Engineer: This site mixes exposed hydrophobic side chains with charged and polar ones, so a binder has to cover the greasy surface without stranding polar groups away from water. The target is an excisionase family DNA binding protein from Gammaproteobacteria, and the binder is a nanobody.

Target sequence: MNMNVKGYWSTKQICKRFNCTRMTIHRWMKREKLPFPKPRFTASGSQNLWAIDDVQQWEMDCVIANNPSLATAEAA

Starting nanobody: QLQLVESGGGLVQAGGSLRLSCTASGSVGAMGWFRQGPGKEREFVAVILLDSSQTYYVDSVKGRFTISRDNAKNTLYLQMNSLKSEDTAVYYCAALSSSRPYNLYWGKGTRVTVSS

Predicted starting complex, target first:
Amino acid sequence: MNMNVKGYWSTKQICKRFNCTRMTIHRWMKREKLPFPKPRFTASGSQNLWAIDDVQQWEMDCVIANNPSLATAEAA
Amino acid sequence: QLQLVESGGGLVQAGGSLRLSCTASGSVGAMGWFRQGPGKEREFVAVILLDSSQTYYVDSVKGRFTISRDNAKNTLYLQMNSLKSEDTAVYYCAALSSSRPYNLYWGKGTRVTVSS
Repeated sequence: MNMNVKGYWSTKQICKRFNCTRMTIHRWMKREKLPFPKPRFTASGSQNLWAIDDVQQWEMDCVIANNPSLATAEAA
Repeated sequence: QLQLVESGGGLVQAGGSLRLSCTASGSVGAMGWFRQGPGKEREFVAVILLDSSQTYYVDSVKGRFTISRDNAKNTLYLQMNSLKSEDTAVYYCAALSSSRPYNLYWGKGTRVTVSS
């Protein structure tokens, strides 16, 4: 079964990109802050597809959200 | 352990340019720049993604600063043009390890002083 869809990543591609397991992706998706994005398509049987744009935005947000000024302003 | 080493800071007159560099000692997924001005909190400046070269800038530097990366050298650059006195700060390189996307690694910083 070929699950290479233009503009989308499969679970296998995500795990290779982030050097992680499916269990890790599941754990990241359950986080309250900066959760890993939900797949746009969940195929019957086993295959999830994530929009590449959603994953890239999440990656950028992980850097941006580590801004100490935002954390300090919220505490004040 | 991932190490980040910044360089390129210095004294420059307003309107001038500087180019900052940061070399990472290991594999990283995304890299960025933060800065801390006198009496201020550290703030986000710019980020670049490893694979796509997608970038994002804080509004105050758009059109003046350009972030780029040389993946072969594991090196991050920040080209700073049209510098203003409010750009005076210690600039910090930051990196996101691909396996730890919720904790950044930080360099020691490089000082940039913009004089009138």

Where do they meet?

Analyst: The structures here are modeled, and every effect on binding is a prediction rather than a measurement. Numbering runs sequentially along each chain, with no antibody scheme. The binder's Phe34, Phe44, Val47 and Leu104 cover the helix around target Val63 and Ile64. Its Pro101 and Tyr102 meet target Trp28 and Trp58, while its Leu49 and Asp51 reach target Gln56 and Arg17, respectively. Each mutant is compared with the template, meaning the best design so far.

Engineer: Does Leu50→Trp loosen the binder's hold on the target?

Analyst: No, the predicted hold becomes firmer, and this mutant becomes the template. Neither side chain touches the target steadily, so direct contact does not explain it. The benefit may be indirect: binder Ala30 now rests against target Glu59 and makes a backbone hydrogen bond to it, while binder Ser53 gains a hydrogen bond to target Gln56.

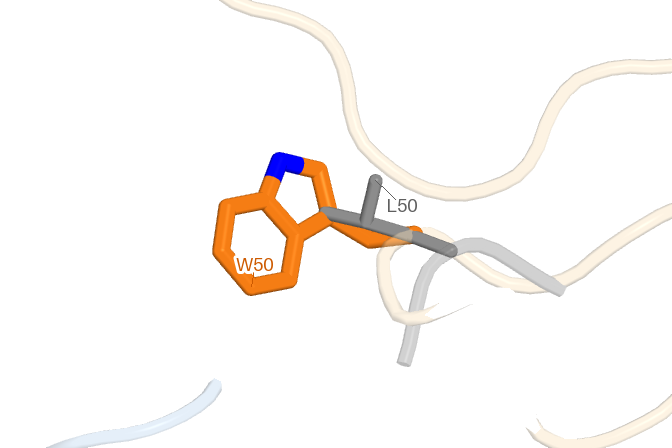
Leu50→Trp, with the old side chain gray and the new one orange; target residues, blue in close-ups, are too distant to appear here. Only one of the repeated predictions is pictured each time, with dashes for its possible hydrogen bonds; the text counts only contacts that most of the models share.

Engineer: Would Tyr102→Trp disrupt binding?

Analyst: Yes, binding is predicted to weaken, so Tyr102 stays. The tyrosine nestles among target Trp28, Arg31, Leu34, Trp58 and Cys62, hydrogen bonding to Trp58 and the Leu34 backbone. The mutant cannot be placed reliably, so it is only an inference that the larger ring, lacking a hydroxyl, suits this pocket poorly.

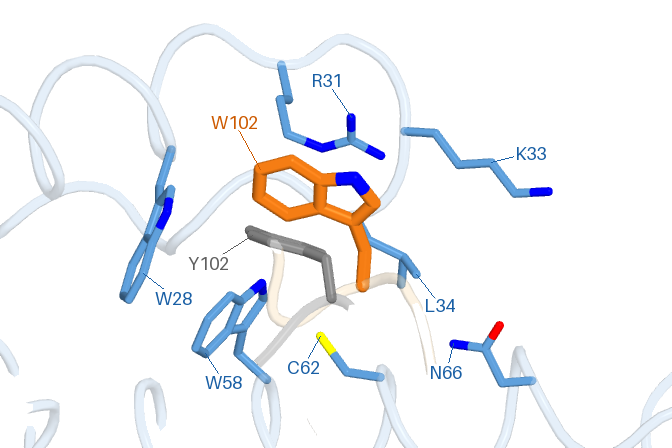
Tyr102→Trp among target Trp28, Arg31, Leu34, Trp58 and Cys62.

Engineer: How does Leu49→Ser change affinity?

Analyst: It probably raises it, according to the prediction, and Ser49 joins the template. Leucine lies against target Gln56, Glu59 and Met60, and serine gives up only Glu59. Meanwhile, binder Ala30 reaches target Met60, and binder Trp50 reaches target Trp9 and Gln56. A smaller side chain may let its neighbors settle closer.

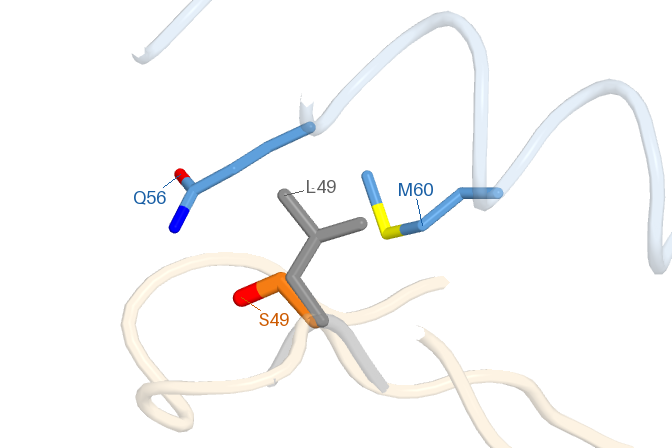
Leu49→Ser beside target Gln56 and Met60, with the old binder overlaid on the new pose.

Engineer: Tell me what Ser98→Phe does to affinity.

Analyst: It raises predicted affinity greatly, and the change is carried forward. In the template, serine hydrogen bonds to target Arg17, whereas phenylalanine lies against both Arg17 and Phe18. Binder Trp50 also gains contact with that arginine. Covering an aromatic ring and arginine's long side chain plausibly outweighs the losses, which include binder Gln54's hydrogen bond to target Gln56 and binder Leu96's contacts with target Cys62 and Val63.

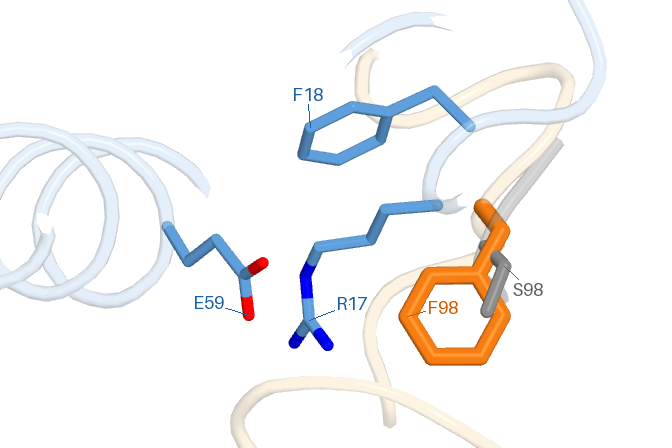
Ser98→Phe beside target Arg17, Phe18 and Glu59.

Engineer: Does Phe98→Trp weaken the hold?

Analyst: Yes, the modeled hold is reduced, so Phe98 remains. Both rings meet target Arg17 and Phe18, and binder Gln54 even recovers its hydrogen bond to target Gln56. The contacts do not explain the decline, though the smaller ring may simply fit better.

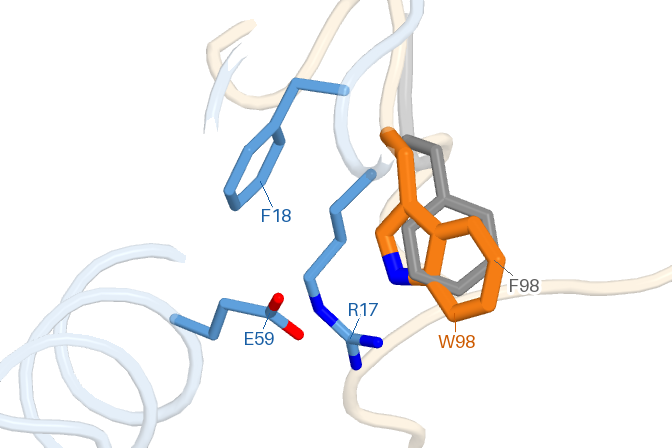
Phe98→Trp with target Arg17, Phe18 and Glu59.

Engineer: Would Ala30→Lys interfere with binding?

Analyst: Yes, severely in the prediction, and the template keeps Ala30. Alanine sits against target Glu59 and Met60, close enough for a backbone hydrogen bond to Glu59. Lysine might seem a natural partner for that glutamate, but the mutant has no dependable bound arrangement. There may be too little room for a long, charged side chain.

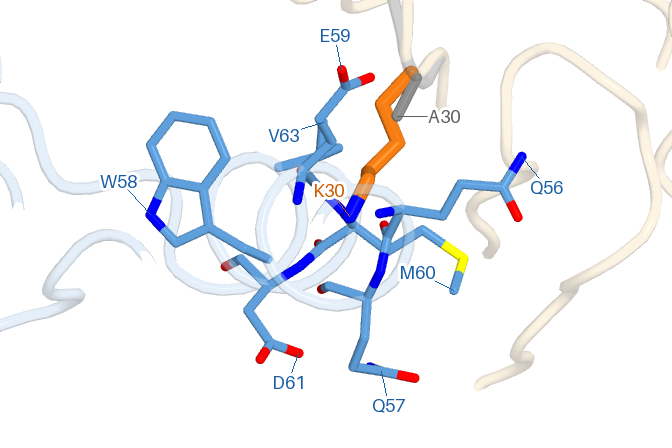
Ala30→Lys overlaid on the earlier pose, near target Gln56, Glu59, Met60 and Val63.

Engineer: How does Leu104→Val affect affinity?

Analyst: It is expected to lower it, so Leu104 stays. Leucine leans on target Val63 and Asn66, while valine only grazes target Cys62, Val63 and Asn67. The binder shifts: its Trp106 gains a hydrogen bond to target Asn66, but its Pro101 leaves target Trp28 and Trp58, and its Tyr102 leaves target Arg31. Valine seems too short to brace this loop.

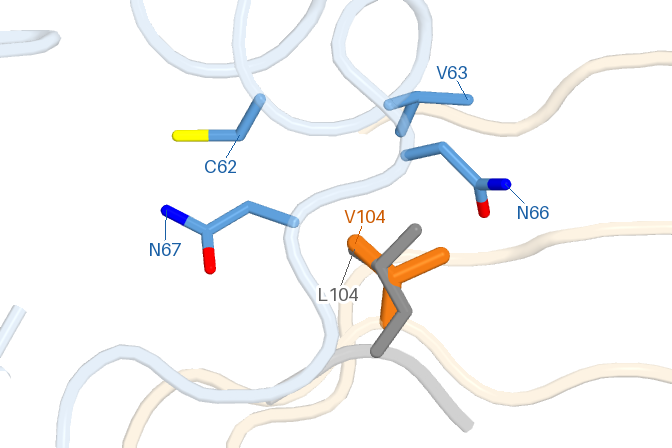
Leu104→Val near target Cys62, Val63, Asn66 and Asn67.

Engineer: Tell me the effect of Tyr102→Leu on affinity.

Analyst: It lowers computed affinity and is not kept. Leucine touches target Trp28 and Leu70, giving up the rest of tyrosine's pocket and its hydrogen bonds. Binder Pro101 also loses target Trp28 and Trp58. A hydrophobic side chain alone appears insufficient to seat the loop.

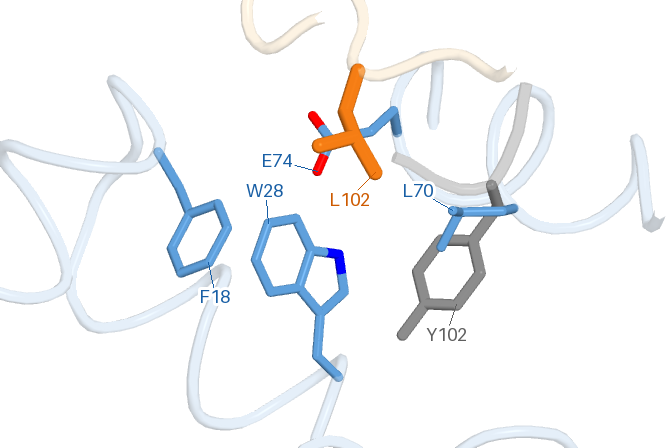
Tyr102→Leu with target Phe18, Trp28, Leu70 and Glu74, the old binder superimposed on the new pose.

Engineer: Does Asn103→Glu reduce the binder's grip?

Analyst: No, the predicted grip is about the same, and the template stands. Asparagine only brushes target Ala71 and Ala75, and glutamate only brushes target Asn66. With so little contact, the added charge probably stays in water.

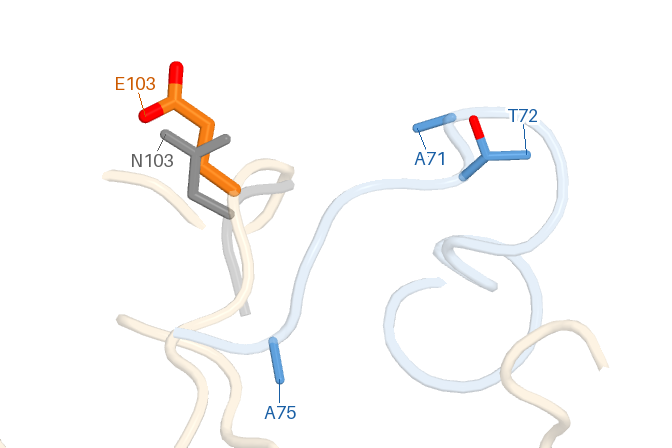
Asn103→Glu near target Ala71, Thr72 and Ala75.

Engineer: Would Tyr102→Phe disturb binding?

Analyst: Yes, modeled binding weakens, so tyrosine is retained. Phenylalanine still meets target Trp28 and Trp58, but trades target Arg31, Leu34 and Cys62 for Phe18 and Leu70. The hydrogen bonds vanish, and binder Pro101 leaves the target tryptophans, although binder Leu96 and Phe98 gain contacts. Since only the hydroxyl is removed, it likely holds the ring in its pocket.

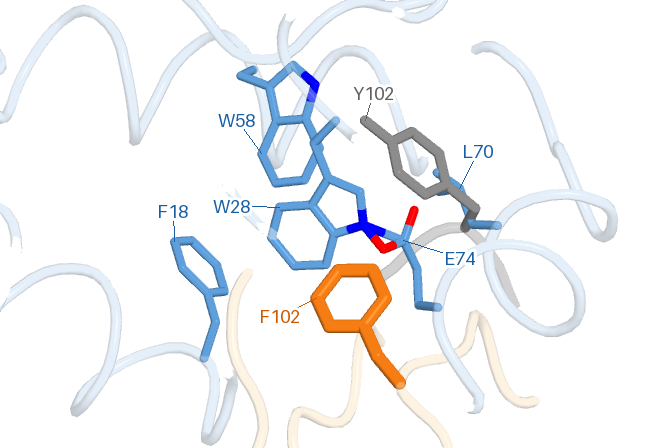
Tyr102→Phe with target Phe18, Trp28, Trp58 and Leu70, the old binder overlaid on the new pose.

Engineer: How does Asp51→Phe alter affinity?

Analyst: It is predicted to lower it sharply, and Asp51 stays. In the template, aspartate forms a salt bridge with target Lys6 and a hydrogen bond to target Gln56. Phenylalanine rests against Gln56 and, like binder Ser52, makes a backbone hydrogen bond to it, but cannot pair with the lysine's charge. Binder Trp50 loses target Arg17 and Gln56, and binder Ser53 loses its bond to that glutamine, suggesting that aspartate organizes this polar patch.

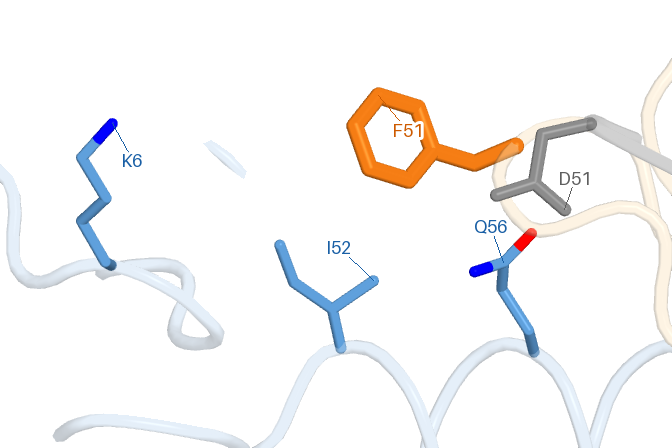
Asp51→Phe beside target Lys6, Ile52 and Gln56.

Engineer: Tell me what Trp50→Glu does to affinity.

Analyst: It lowers expected affinity, so Trp50 remains. Tryptophan now lies against target Arg17 and Gln56, and glutamate replaces that with a salt bridge to Arg17. Despite gains elsewhere, binder Pro101 loses the target tryptophans and binder Tyr102 loses target Arg31. An exposed charge pair competes with water and may be worth less than a broad ring's coverage.

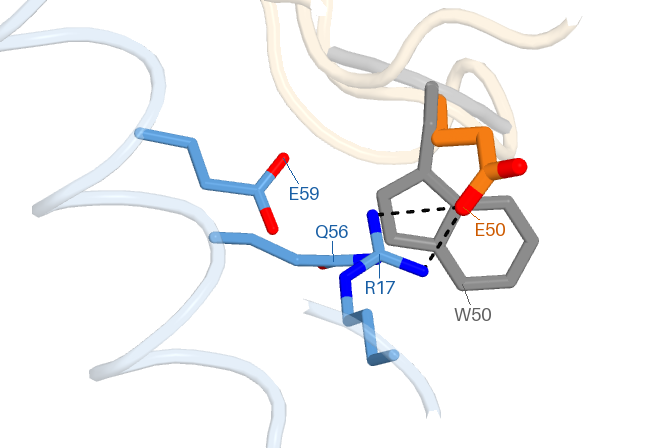
Trp50→Glu beside target Arg17, Gln56 and Glu59.

Engineer: Does Ser99→Asn loosen the hold?

Analyst: No, the computed hold is essentially unaffected, and the template keeps serine. Both residues skim target Phe18 and Trp28, with asparagine also grazing target Asn19. Neither seems engaged enough to matter much.

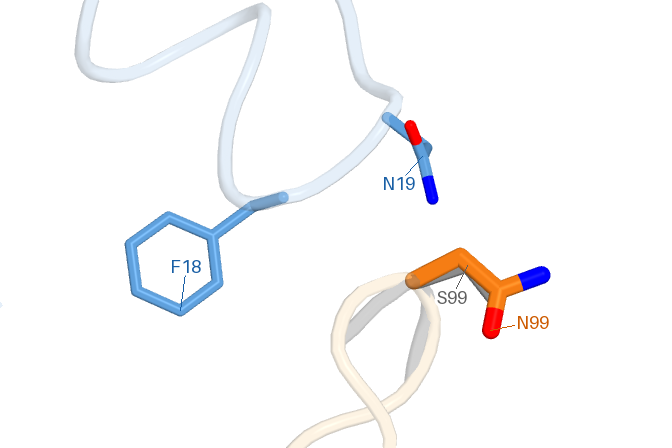
Ser99→Asn near target Phe18 and Asn19.

Engineer: Would Gly32→Glu disrupt binding?

Analyst: Yes, predicted binding is far weaker, so Gly32 stays. Glycine scarcely reaches target Val63. Glutamate presses against that valine, and binder Phe34 loses its own contact with it. The likely cost is placing a charge on a hydrophobic surface while displacing a well-matched ring.

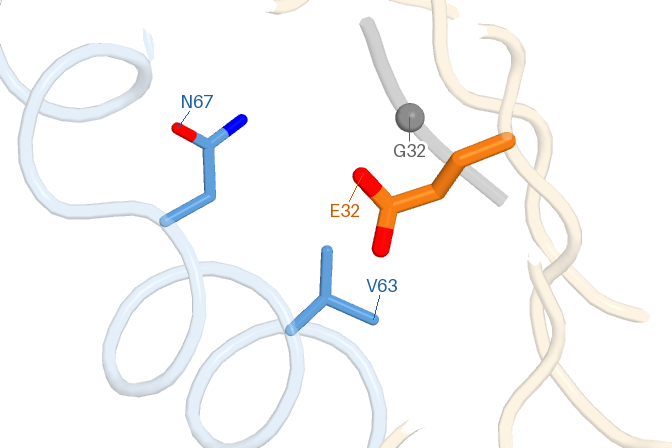
Gly32→Glu beside target Val63 and Asn67.

Engineer: How does Val47→Phe change affinity?

Analyst: The prediction is a steep fall, and Val47 is kept. Valine fits against target Met60, Val63 and Ile64 on one face of the helix. The mutant's placement is too uncertain to read contacts from, but a phenyl ring is plausibly too bulky for that space.

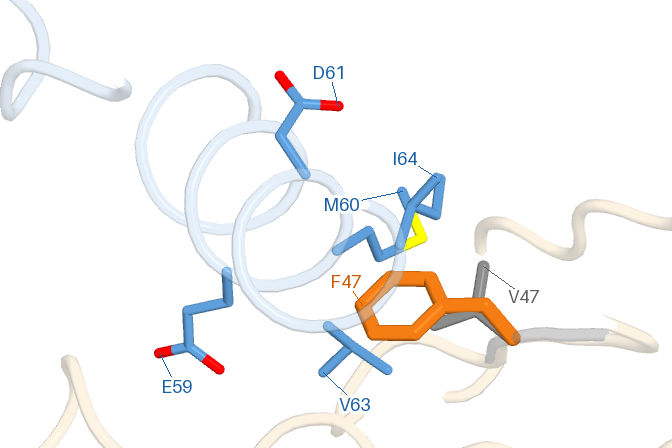
Val47→Phe superimposed on the earlier pose, near target Met60, Val63 and Ile64.

Engineer: Tell me how affinity responds to Leu104→Trp.

Analyst: Modeled affinity drops greatly, so leucine stays. Both side chains touch target Val63 and Asn66, and binder Ser49's loss of target Met60 hardly explains so large an effect. Taken with the valine mutant, this suggests a position sensitive to size and shape.

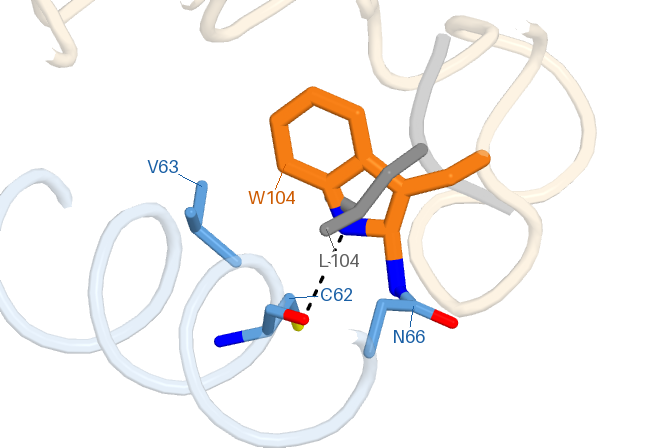
Leu104→Trp beside target Cys62, Val63 and Asn66.

Engineer: Does Tyr102→Ile weaken the grip?

Analyst: Yes, the predicted grip is reduced, and the template is unchanged. Isoleucine touches target Phe18 and Trp28 without tyrosine's hydrogen bonds, and binder Pro101 moves from the target tryptophans to target Glu74. This fits a pocket that prefers a ring tipped with a hydroxyl.

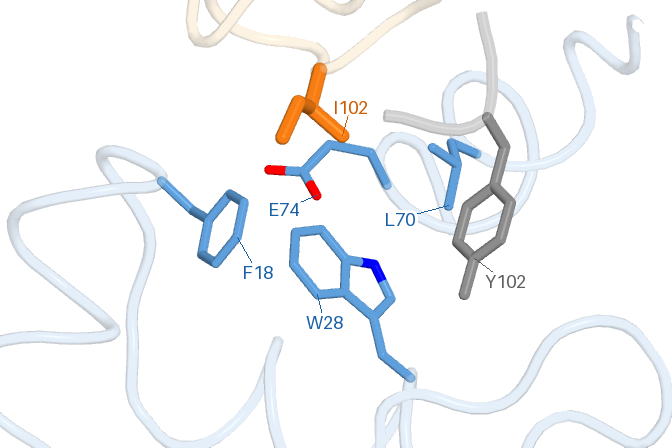
Tyr102→Ile with target Phe18, Trp28, Leu70 and Glu74, the old binder overlaid on the new pose.

Engineer: Would Tyr56→Arg impair binding?

Analyst: Yes, binding is expected to weaken, so the binder keeps Tyr56. Tyrosine only brushes target Ile64, while arginine lies against it and forms a salt bridge with target Asp61. Binder Gln54 and Leu96 gain contacts too, but binder Ser49, Phe98 and Pro101 lose target Met60, Arg17 and Trp28, respectively. The new charge pair may draw the binder away from a better overall fit.

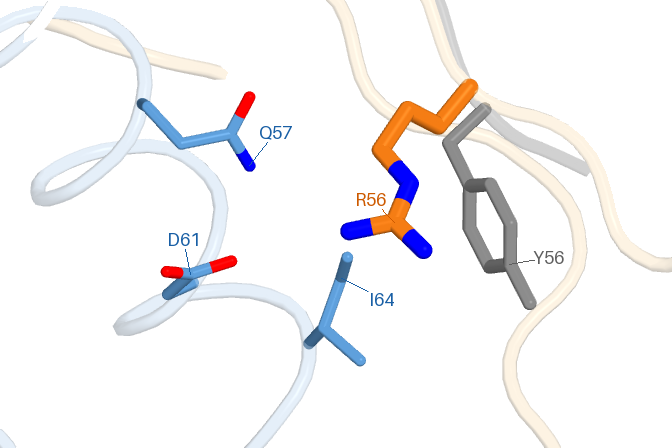
Tyr56→Arg near target Gln57, Asp61 and Ile64.

Engineer: Which design ranks highest overall?

Analyst: The template carrying Leu49→Ser, Leu50→Trp and Ser98→Phe. It is predicted to bind far better than the start, and its interface is modeled with confidence.

Its sequence: QLQLVESGGGLVQAGGSLRLSCTASGSVGAMGWFRQGPGKEREFVAVISWDSSQTYYVDSVKGRFTISRDNAKNTLYLQMNSLKSEDTAVYYCAALSFSRPYNLYWGKGTRVTVSS

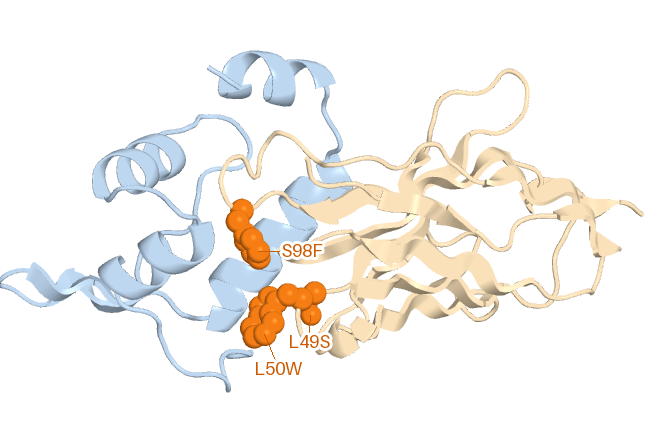
The whole final complex, with the target pale blue, the binder pale orange and side chains that differ from the start as orange spheres.

Engineer: What does this target want from a binder?

Analyst: The predictions favor closely fitted hydrophobic cover for target Met60, Val63 and Ile64, supplied by binder Phe34, Phe44, Val47 and Leu104, with small residues at binder positions 30, 32 and 49. They also favor particular rings: binder Phe98 against target Arg17 and Phe18, binder Trp50 against target Arg17 and Gln56, and binder Tyr102, alongside Pro101, at target Trp28 and Trp58. The tyrosine's hydrogen bonds appear to anchor one end of the interface, while binder Asp51 and Ser53 satisfy target Lys6 and Gln56 at the other.

They argue against long charged residues at binder positions 30 and 32, bulky rings at 47 and 104, shortening Leu104, enlarging Phe98, and removing Asp51's charge or Tyr102's hydroxyl. Positions 99 and 103 tolerate the polar changes tried. New salt bridges from positions 50 and 56 come with weaker predicted binding, so a new contact is best judged together with what it costs the rest of the interface.